A binder for this site on the DUF6968 domain-containing protein from Sphingomonas had to cope with mixed chemistry: a lysine- and arginine-rich stretch, exposed hydrophobic side chains, and a helix carrying both aromatic and polar groups. All structures and binding outcomes here came from computation, not experiment.

Target sequence: MADEVLENPIAMRDLYLDNECKATIAIGAPFPVDEANEEFWCHYQIVGFGKGRIKKGIGIDALQALCIALYNASNDLYFSDEYREGKLKWEGGITIADLGLPVSDGMLENVREIRSQIEASRHRGSNS

Starting nanobody: QVQLVESGGGLVQAGGSLRLSCAASGFKYDNLAFWWYRQAPGKEREWVAAIYIVYGITWYADSVKGRFTISRDNAKNTVYLQMNSLKPEDTAVYYCNVVEQSYYDDYESYWGQGTQVTVSA

Modelled complex:
Amino acid sequence: MADEVLENPIAMRDLYLDNECKATIAIGAPFPVDEANEEFWCHYQIVGFGKGRIKKGIGIDALQALCIALYNASNDLYFSDEYREGKLKWEGGITIADLGLPVSDGMLENVREIRSQIEASRHRGSNS
Amino acid sequence: QVQLVESGGGLVQAGGSLRLSCAASGFKYDNLAFWWYRQAPGKEREWVAAIYIVYGITWYADSVKGRFTISRDNAKNTVYLQMNSLKPEDTAVYYCNVVEQSYYDDYESYWGQGTQVTVSA
Repeated sequence: MADEVLENPIAMRDLYLDNECKATIAIGAPFPVDEANEEFWCHYQIVGFGKGRIKKGIGIDALQALCIALYNASNDLYFSDEYREGKLKWEGGITIADLGLPVSDGMLENVREIRSQIEASRHRGSNS
Repeated sequence: QVQLVESGGGLVQAGGSLRLSCAASGFKYDNLAFWWYRQAPGKEREWVAAIYIVYGITWYADSVKGRFTISRDNAKNTVYLQMNSLKPEDTAVYYCNVVEQSYYDDYESYWGQGTQVTVSA
């Protein structure tokens, strides 16, 4: 069977793995899943990364579900082995290792540490 | 293997407090979200509170805001639901749901057995 693809995304972004375009982030429109409108889902998919399955953020309104979906996509990528090895790039990034995804306050210190390790690894590699 | 142990339910008078615990272990990944749901007799299961461990974000349903607090133990994968100012309407079986998200694959979801909370008038 063909892999399922998220239809009608509201936003998309290409990322490069090993200097080739290998992953595409797609974000769907958030929607309510219950009649009381107290639980919302927002689908996202990173095609070309892992198995590329459709995943979701869950929130109590549409905006929260969207934010959680973006945080989930951010977490999937920033804490991946590919990112830690410096292999994951966004062409729009101003600084090295910037993927242009939101980083929550709770993630921020860890992401900064990983970025610092990537920078240190590149300087060490050039001194070999 | 994943293990999920709930505790802390019981009988309490209106206005009282209870603290529920959800202790979880055996996960492969750190991106864990803990959800508390409740289900009263004859009603659909409803979401109560959630914490995304990695993001440091907590949420509450409108019906419990200001009365319930979700928190975690820094040393363990244990999450608490502190329930204050309890009302008879809070009577339900409370369930812990833990979502473990792999960076590469779909998520896995685990449910506790539920713990009864009964609030007497």

Numbering runs sequentially along each chain. The nanobody's CDR2 lay against the target's Ile58, Ile68 and Tyr71, while CDR3 reached the basic stretch around Lys55. Each variant was built on the best design so far, called the parent.

Y55H+W59Y+Y107D raised predicted affinity and became the parent. In CDR3, Tyr107 had packed against the target's Lys56, whereas Asp107 formed a salt bridge with Lys55, a natural pairing on this basic strand. In CDR2, His55 kept a hydrogen bond to the target's Asn72, and Tyr59 gained one to the Ile58 backbone. No replacement could be credited alone.

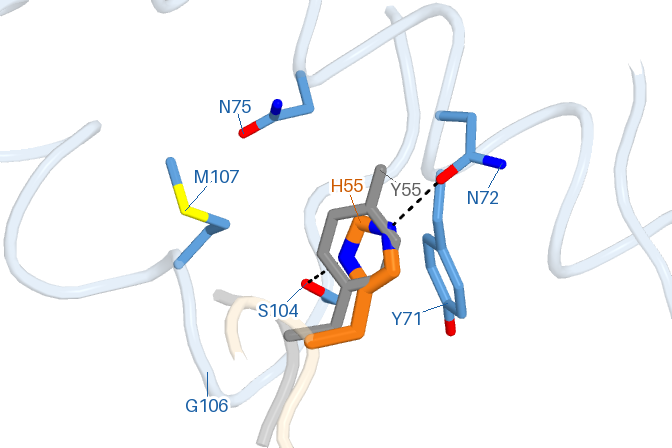
Y55H near the target's Tyr71, Asn72 and Ser104, with the old side chain gray, the new one orange and target residues blue. The close-ups each come from a single predicted structure, whose polar contacts are dashed; the text follows the consensus of the predictions, so the two can differ.

Swapping in H55Y+Y103R gave a stronger predicted binder, which was carried forward. The restored Tyr55 again hydrogen-bonded to the backbone of the target's Tyr71 and Asn72 and packed against Met107. In CDR3, Arg103 kept tyrosine's contact with the target's Asp76 and added packing and a hydrogen bond at Phe79.

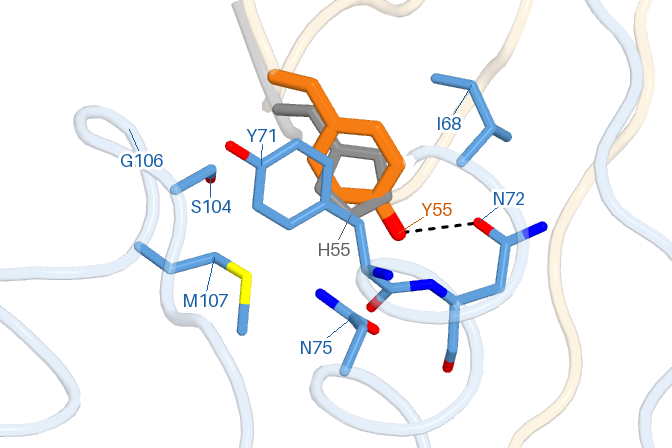
H55Y beside the target's Tyr71, Asn72 and Met107.

The model said K28T+Y59W+R103Y left the interface about as strong, so the parent stayed. Position 28 made no steady contact either way. Trp59 covered the target's Ile58, Gly59 and Ile60, where tyrosine had touched Gln64, but Tyr103 lacked arginine's hydrogen bond to the target's Phe79. Gains and losses may have cancelled.

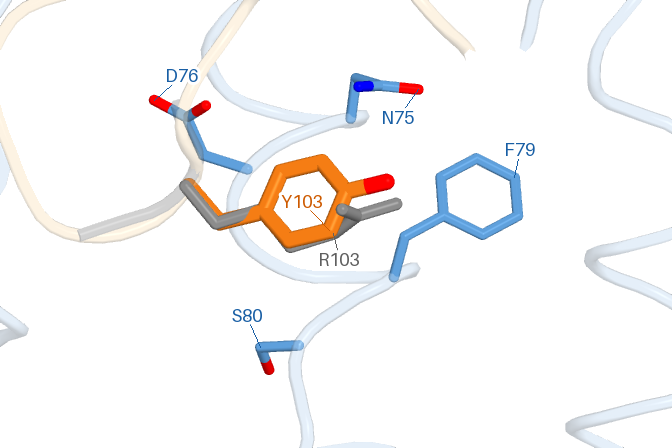
R103Y near the target's Asn75, Asp76 and Phe79.

Per the model, Y52S+D105N probably lowered affinity sharply. The variant could not be placed reliably, so only the parent's contacts offered clues. Tyr52 had packed on the target's Ile68 and bonded to the Ile58 backbone, a reach serine lacks. Asp105 had formed salt bridges with the target's Lys51 and Arg53, which neutral asparagine cannot do.

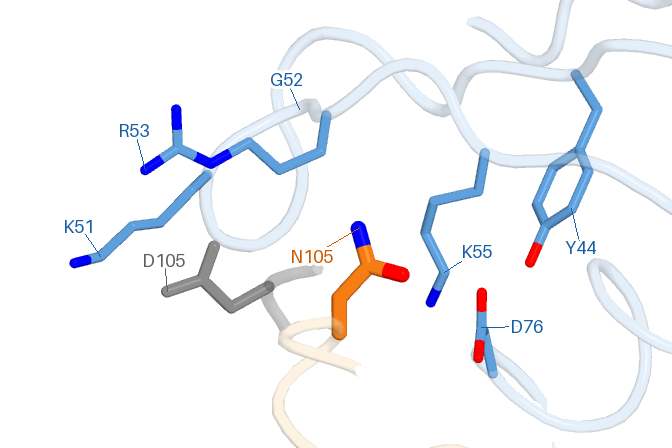
D105N laid onto the parent's pose, near the target's Lys51, Arg53 and Lys55.

Y55F+Q101M registered a fall in predicted affinity. Phe55 still packed against the target's helix but had no hydroxyl to bond with Tyr71 and Asn72. In CDR3, Gln101 had hydrogen-bonded to the target's Asn72 and Asp76, while methionine merely grazed Asn72. Both replacements removed polar groups that had partners, a likely cost.

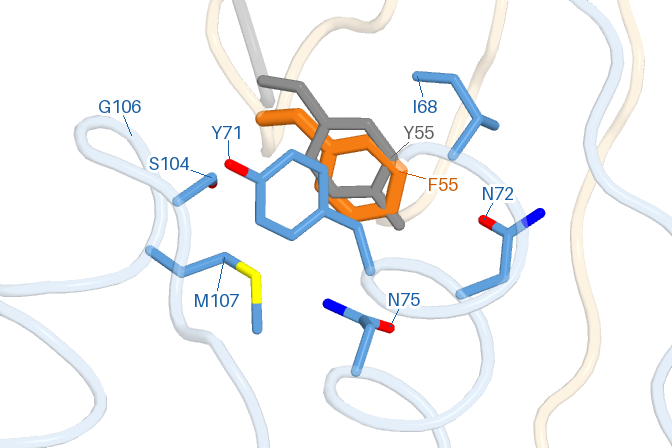
Y55F beside the target's Tyr71, Asn72 and Asn75.

With V54A+T58H+Y104F, the binder ended up much weaker in the prediction. Position 54 stayed peripheral, and position 58 had no steady contact. Phe104 still packed on the target's Phe49 and Ser80 but lost tyrosine's hydrogen bonds to Lys51, Asp81 and Glu82. The neighboring Asp105 also lost its bridge to the target's Arg53, suggesting an unsettled CDR3.

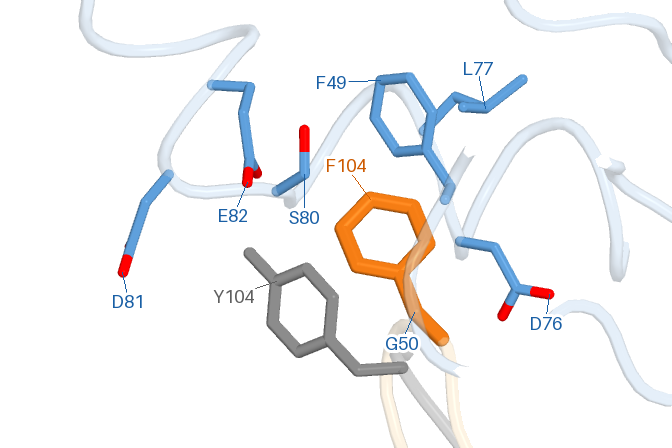
Y104F among the target's Phe49, Ser80, Asp81 and Glu82.

Y52L+Q101V+R103N greatly weakened the modelled interface, leaving no trustworthy pose. Leucine and valine side chains cannot reproduce the hydrogen bonds from Tyr52 to the target's Ile58 or from Gln101 to its Asn72 and Asp76. Asparagine is also much shorter than the arginine that had reached the target's Phe79. Any of these could have mattered.

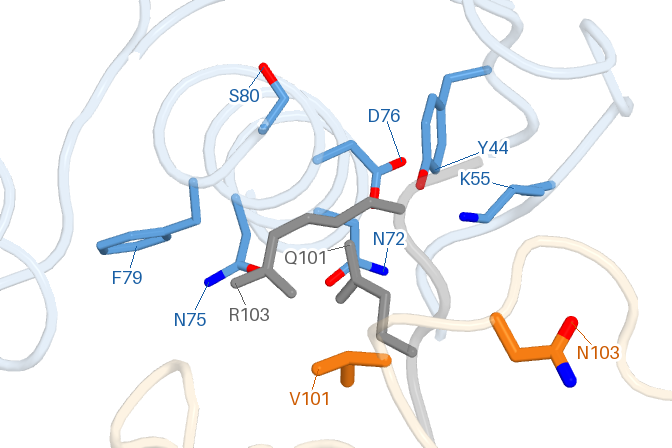
Q101V+R103N laid onto the parent's pose, near the target's Asn72, Asp76 and Phe79.

Y55W+T58S probably cost a great deal of affinity, according to the model. Trp55 packed broadly on the target's helix and Met107, yet lost tyrosine's hydrogen bonds to Tyr71 and Asn72. Since position 58 made no steady contact, the likelier explanation was that a larger ring could not substitute for a well-placed hydroxyl.

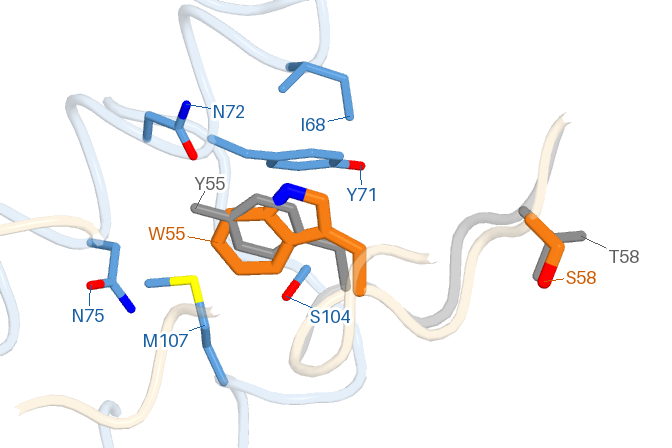
Y55W+T58S, with the target's Tyr71, Asn72 and Met107.

For I57R+R103G, predicted affinity was far down, and no dependable pose emerged. Ile57 in CDR2 had rested on the target's Tyr71, so arginine put a charge at a hydrophobic contact. Glycine removed the side chain that had met the target's Asp76 and Phe79, and may also have loosened CDR3.

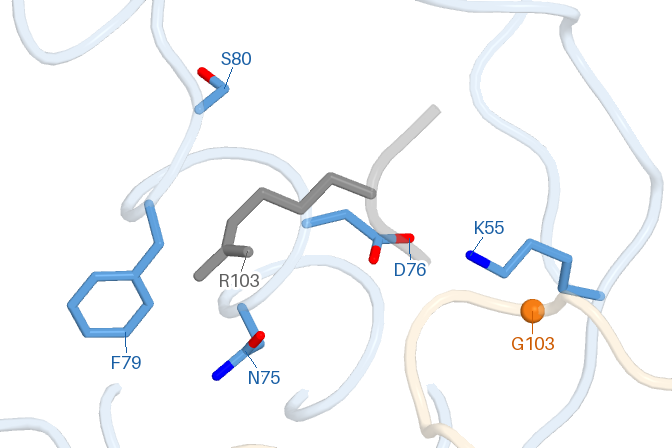
R103G laid onto the parent's pose, near the target's Asp76 and Phe79.

Bringing in V54I+Y104D produced a stronger predicted binder and a new parent. Ile54, like valine, only brushed the target. Asp104 gave up tyrosine's contacts around the target's Glu82 and lay against Gly50 and Lys51, with hydrogen bonds to Lys51 and Arg53. Unlike the earlier phenylalanine, it brought negative charge to this basic loop, which may have helped. The binder's Asn31 and Gln101 now both bonded to the target's Asn72.

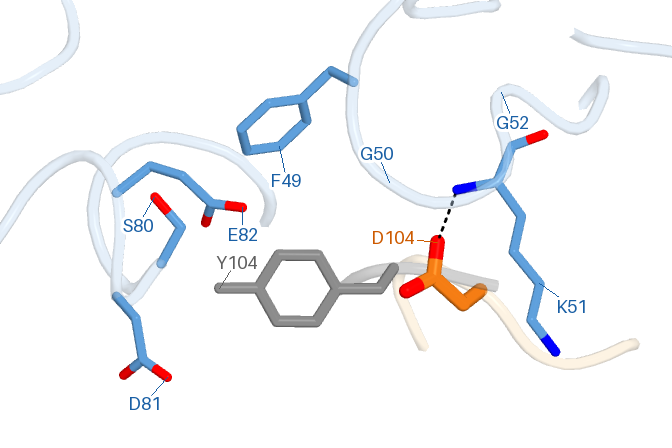
Y104D near the target's Gly50, Lys51 and Glu82.

The model found Y29F+A33L+Y59W about level with the parent, which was kept. Position 29 had no steady contact. Leu33 in CDR1 reached the target's Ile58, which alanine had not, and Trp59 added Gly59 and Ile60 to its Gln64 contact. Tyr55, however, lost backbone hydrogen bonds to the target's Ser104 and Gly106, perhaps offsetting the extra packing.

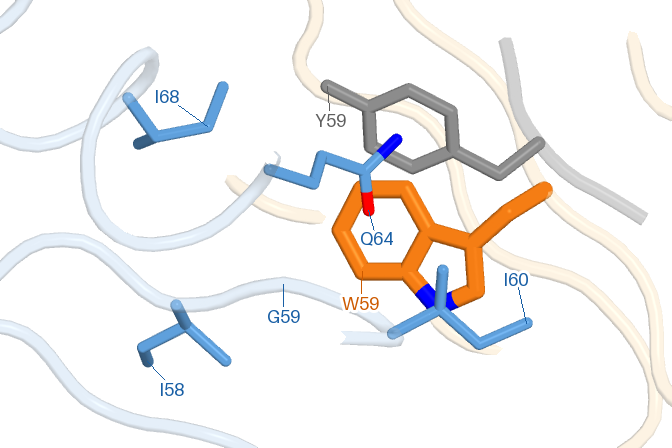
Y59W beside the target's Gly59, Ile60 and Gln64.

By the model's estimate, G56R+D107Y+S109D lowered affinity steeply. Asp107 had formed salt bridges with the target's Lys55 and Lys56, and tyrosine traded these for packing on Lys56 and Ile58. Arg56 in CDR2 leaned on the target's Gly106, and Asp109 found no steady partner. The lost charge pairing was the most evident suspect.

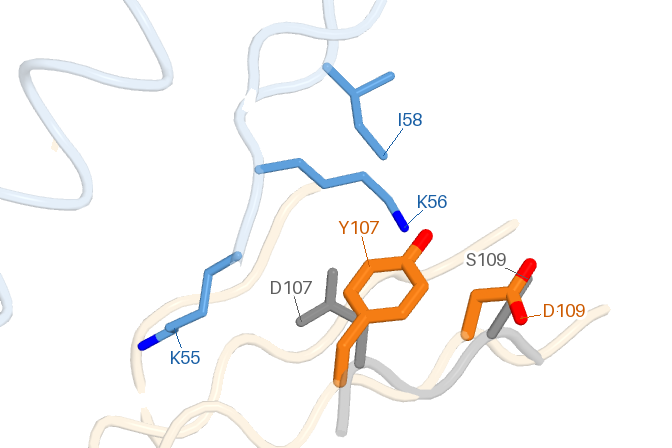
D107Y+S109D, with the target's Lys55, Lys56 and Ile58.

Y59W+R103Y showed a large drop in predicted affinity, although the pair had been tolerated earlier alongside K28T. In this parent, Arg103 formed a salt bridge with the target's Glu82, formerly a partner of Tyr104. Tyr103 packed nearby but could not replace that bridge, which may explain the difference. Trp59 touched the target's Ile58 and Ile60 rather than Gln64.

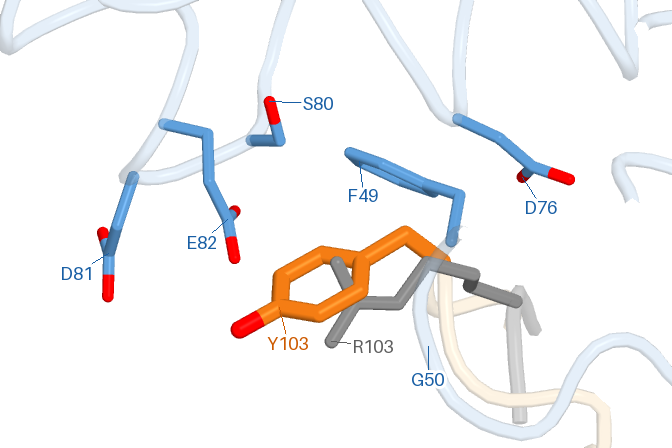
R103Y among the target's Phe49, Asp76 and Glu82.

Introducing Y55D+Y59R left a far weaker predicted binder with no credible pose. Aspartate removed the ring that had packed on the target's Tyr71 and Met107, and it cannot donate tyrosine's hydrogen bonds to backbone carbonyls. Arginine replaced the ring resting on the target's Gln64, putting charge near a largely hydrophobic patch.

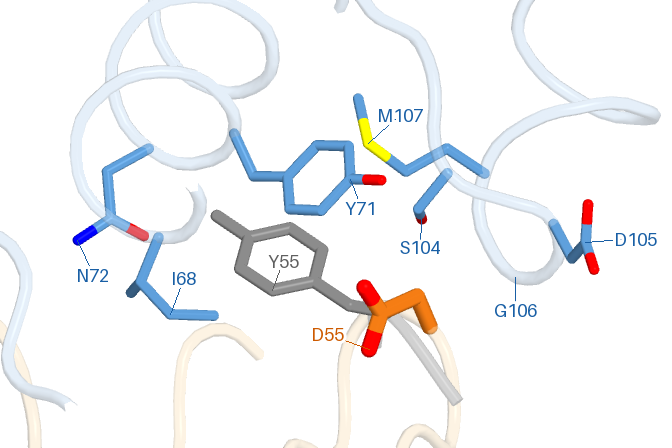
Y55D laid onto the parent's pose, near the target's Tyr71, Asn72 and Met107.

In the model, N31S+D104E weakened the interface severely. Ser31 in CDR1 lost asparagine's hydrogen bond to the target's Asn72. Glu104 kept a backbone bond to the target's Lys51 but lost the packing there and the bond to Arg53. Because charge was conserved, side-chain length may have mattered at either position.

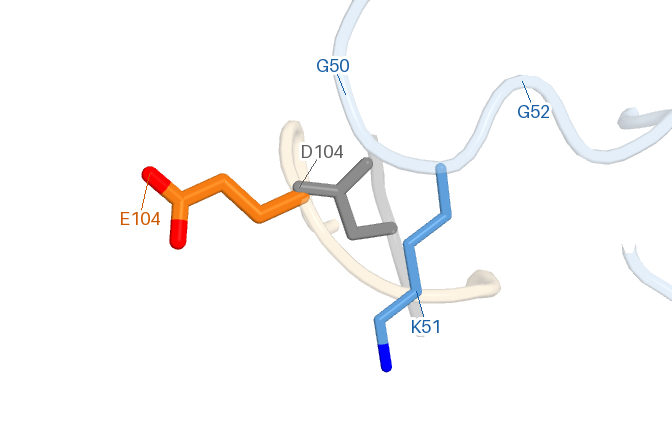
D104E beside the target's Gly50, Lys51 and Gly52.

A33L+Y59W+D105E probably boosted affinity, per the model, and became the parent. Leu33 again packed on the target's Ile58, and Trp59 on Gly59, Ile60 and Gln64, while Tyr55 gained contact with Ile68. Glu105 kept aspartate's backbone hydrogen bond to the target's Lys55. The earlier, neutral variant had Y29F in place of D105E, and the contacts did not clearly explain the difference.

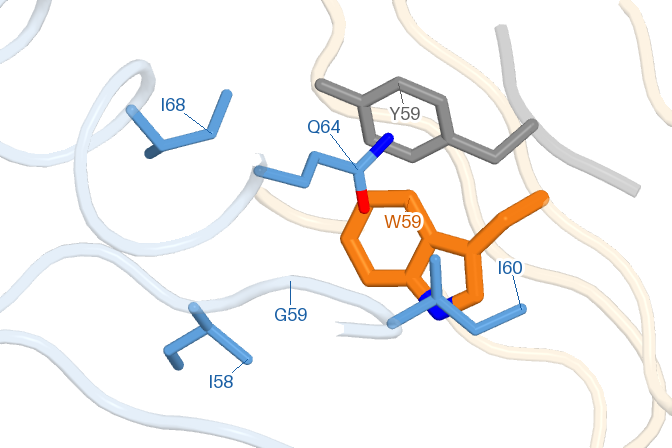
Y59W near the target's Ile58, Gly59, Ile60 and Gln64.

G56R+V99K+S109D came out lower in predicted affinity. Arg56 again touched the target's Gly106, and Asp109 made no steady contact. Lys99 in CDR3 reached the target's Ile58, unlike valine, but brought charge to a hydrophobic residue. Tyr52 lost its hydrogen bond to that residue's backbone, suggesting a disturbed fit.

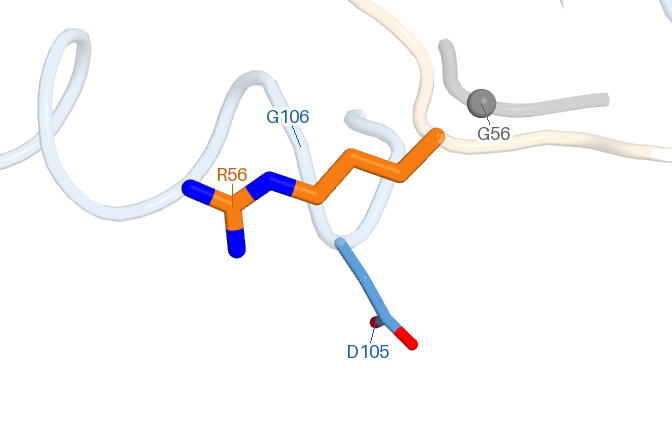
G56R near the target's Asp105 and Gly106.

The best design overall was the A33L+Y59W+D105E variant, which differed from the start by A33L+V54I+Y103R+Y104D+D105E+Y107D. It was predicted to bind far better than the starting nanobody, with a confidently modelled interface.

Final sequence: QVQLVESGGGLVQAGGSLRLSCAASGFKYDNLLFWWYRQAPGKEREWVAAIYIIYGITWYADSVKGRFTISRDNAKNTVYLQMNSLKPEDTAVYYCNVVEQSRDEDDESYWGQGTQVTVSA

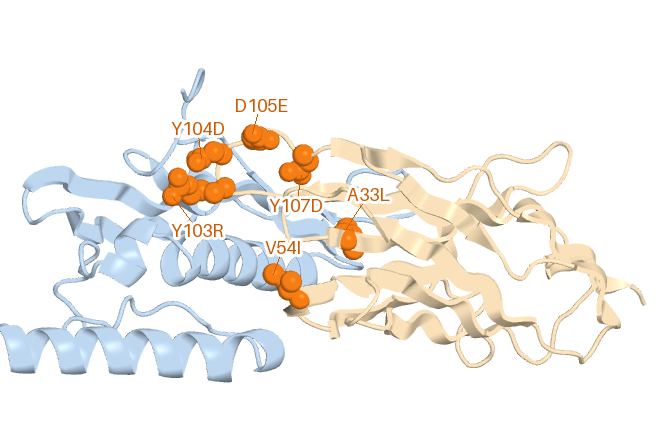
The final complex, with the target pale blue, the binder pale orange and side chains that differ from the start as orange spheres.

The predictions favored an acidic CDR3 along the target's basic stretch. Asp104 fitted against the target's Gly50 and Lys51, Glu105 held the binder's backbone to Lys55, Asp106 paired with Arg53, and Asp107 paired with Lys55 and Lys56. Beside them, the binder's Arg103 met the target's acidic Asp76 and Glu82.

On the target's helix, the predictions favored Tyr55, which offered both a ring and a hydroxyl, with the amides of the binder's Asn31 and Gln101 bonding to Asn72. The target's Ile58, Ile60, Ile68 and Tyr71 were covered by the binder's hydrophobic Leu33, Trp35, Trp47, Tyr52, Ile57 and Trp59, although tyrosine also served at position 59.

Most replacements were tested in combination, so the warnings are inferences. The predictions argued against removing the tyrosines at binder positions 52 and 55, neutralizing the acids at 105 and 107, discarding paired amides, or placing charge on the hydrophobic patch. Extra bulk generally did not make up for a lost hydrogen bond or salt bridge.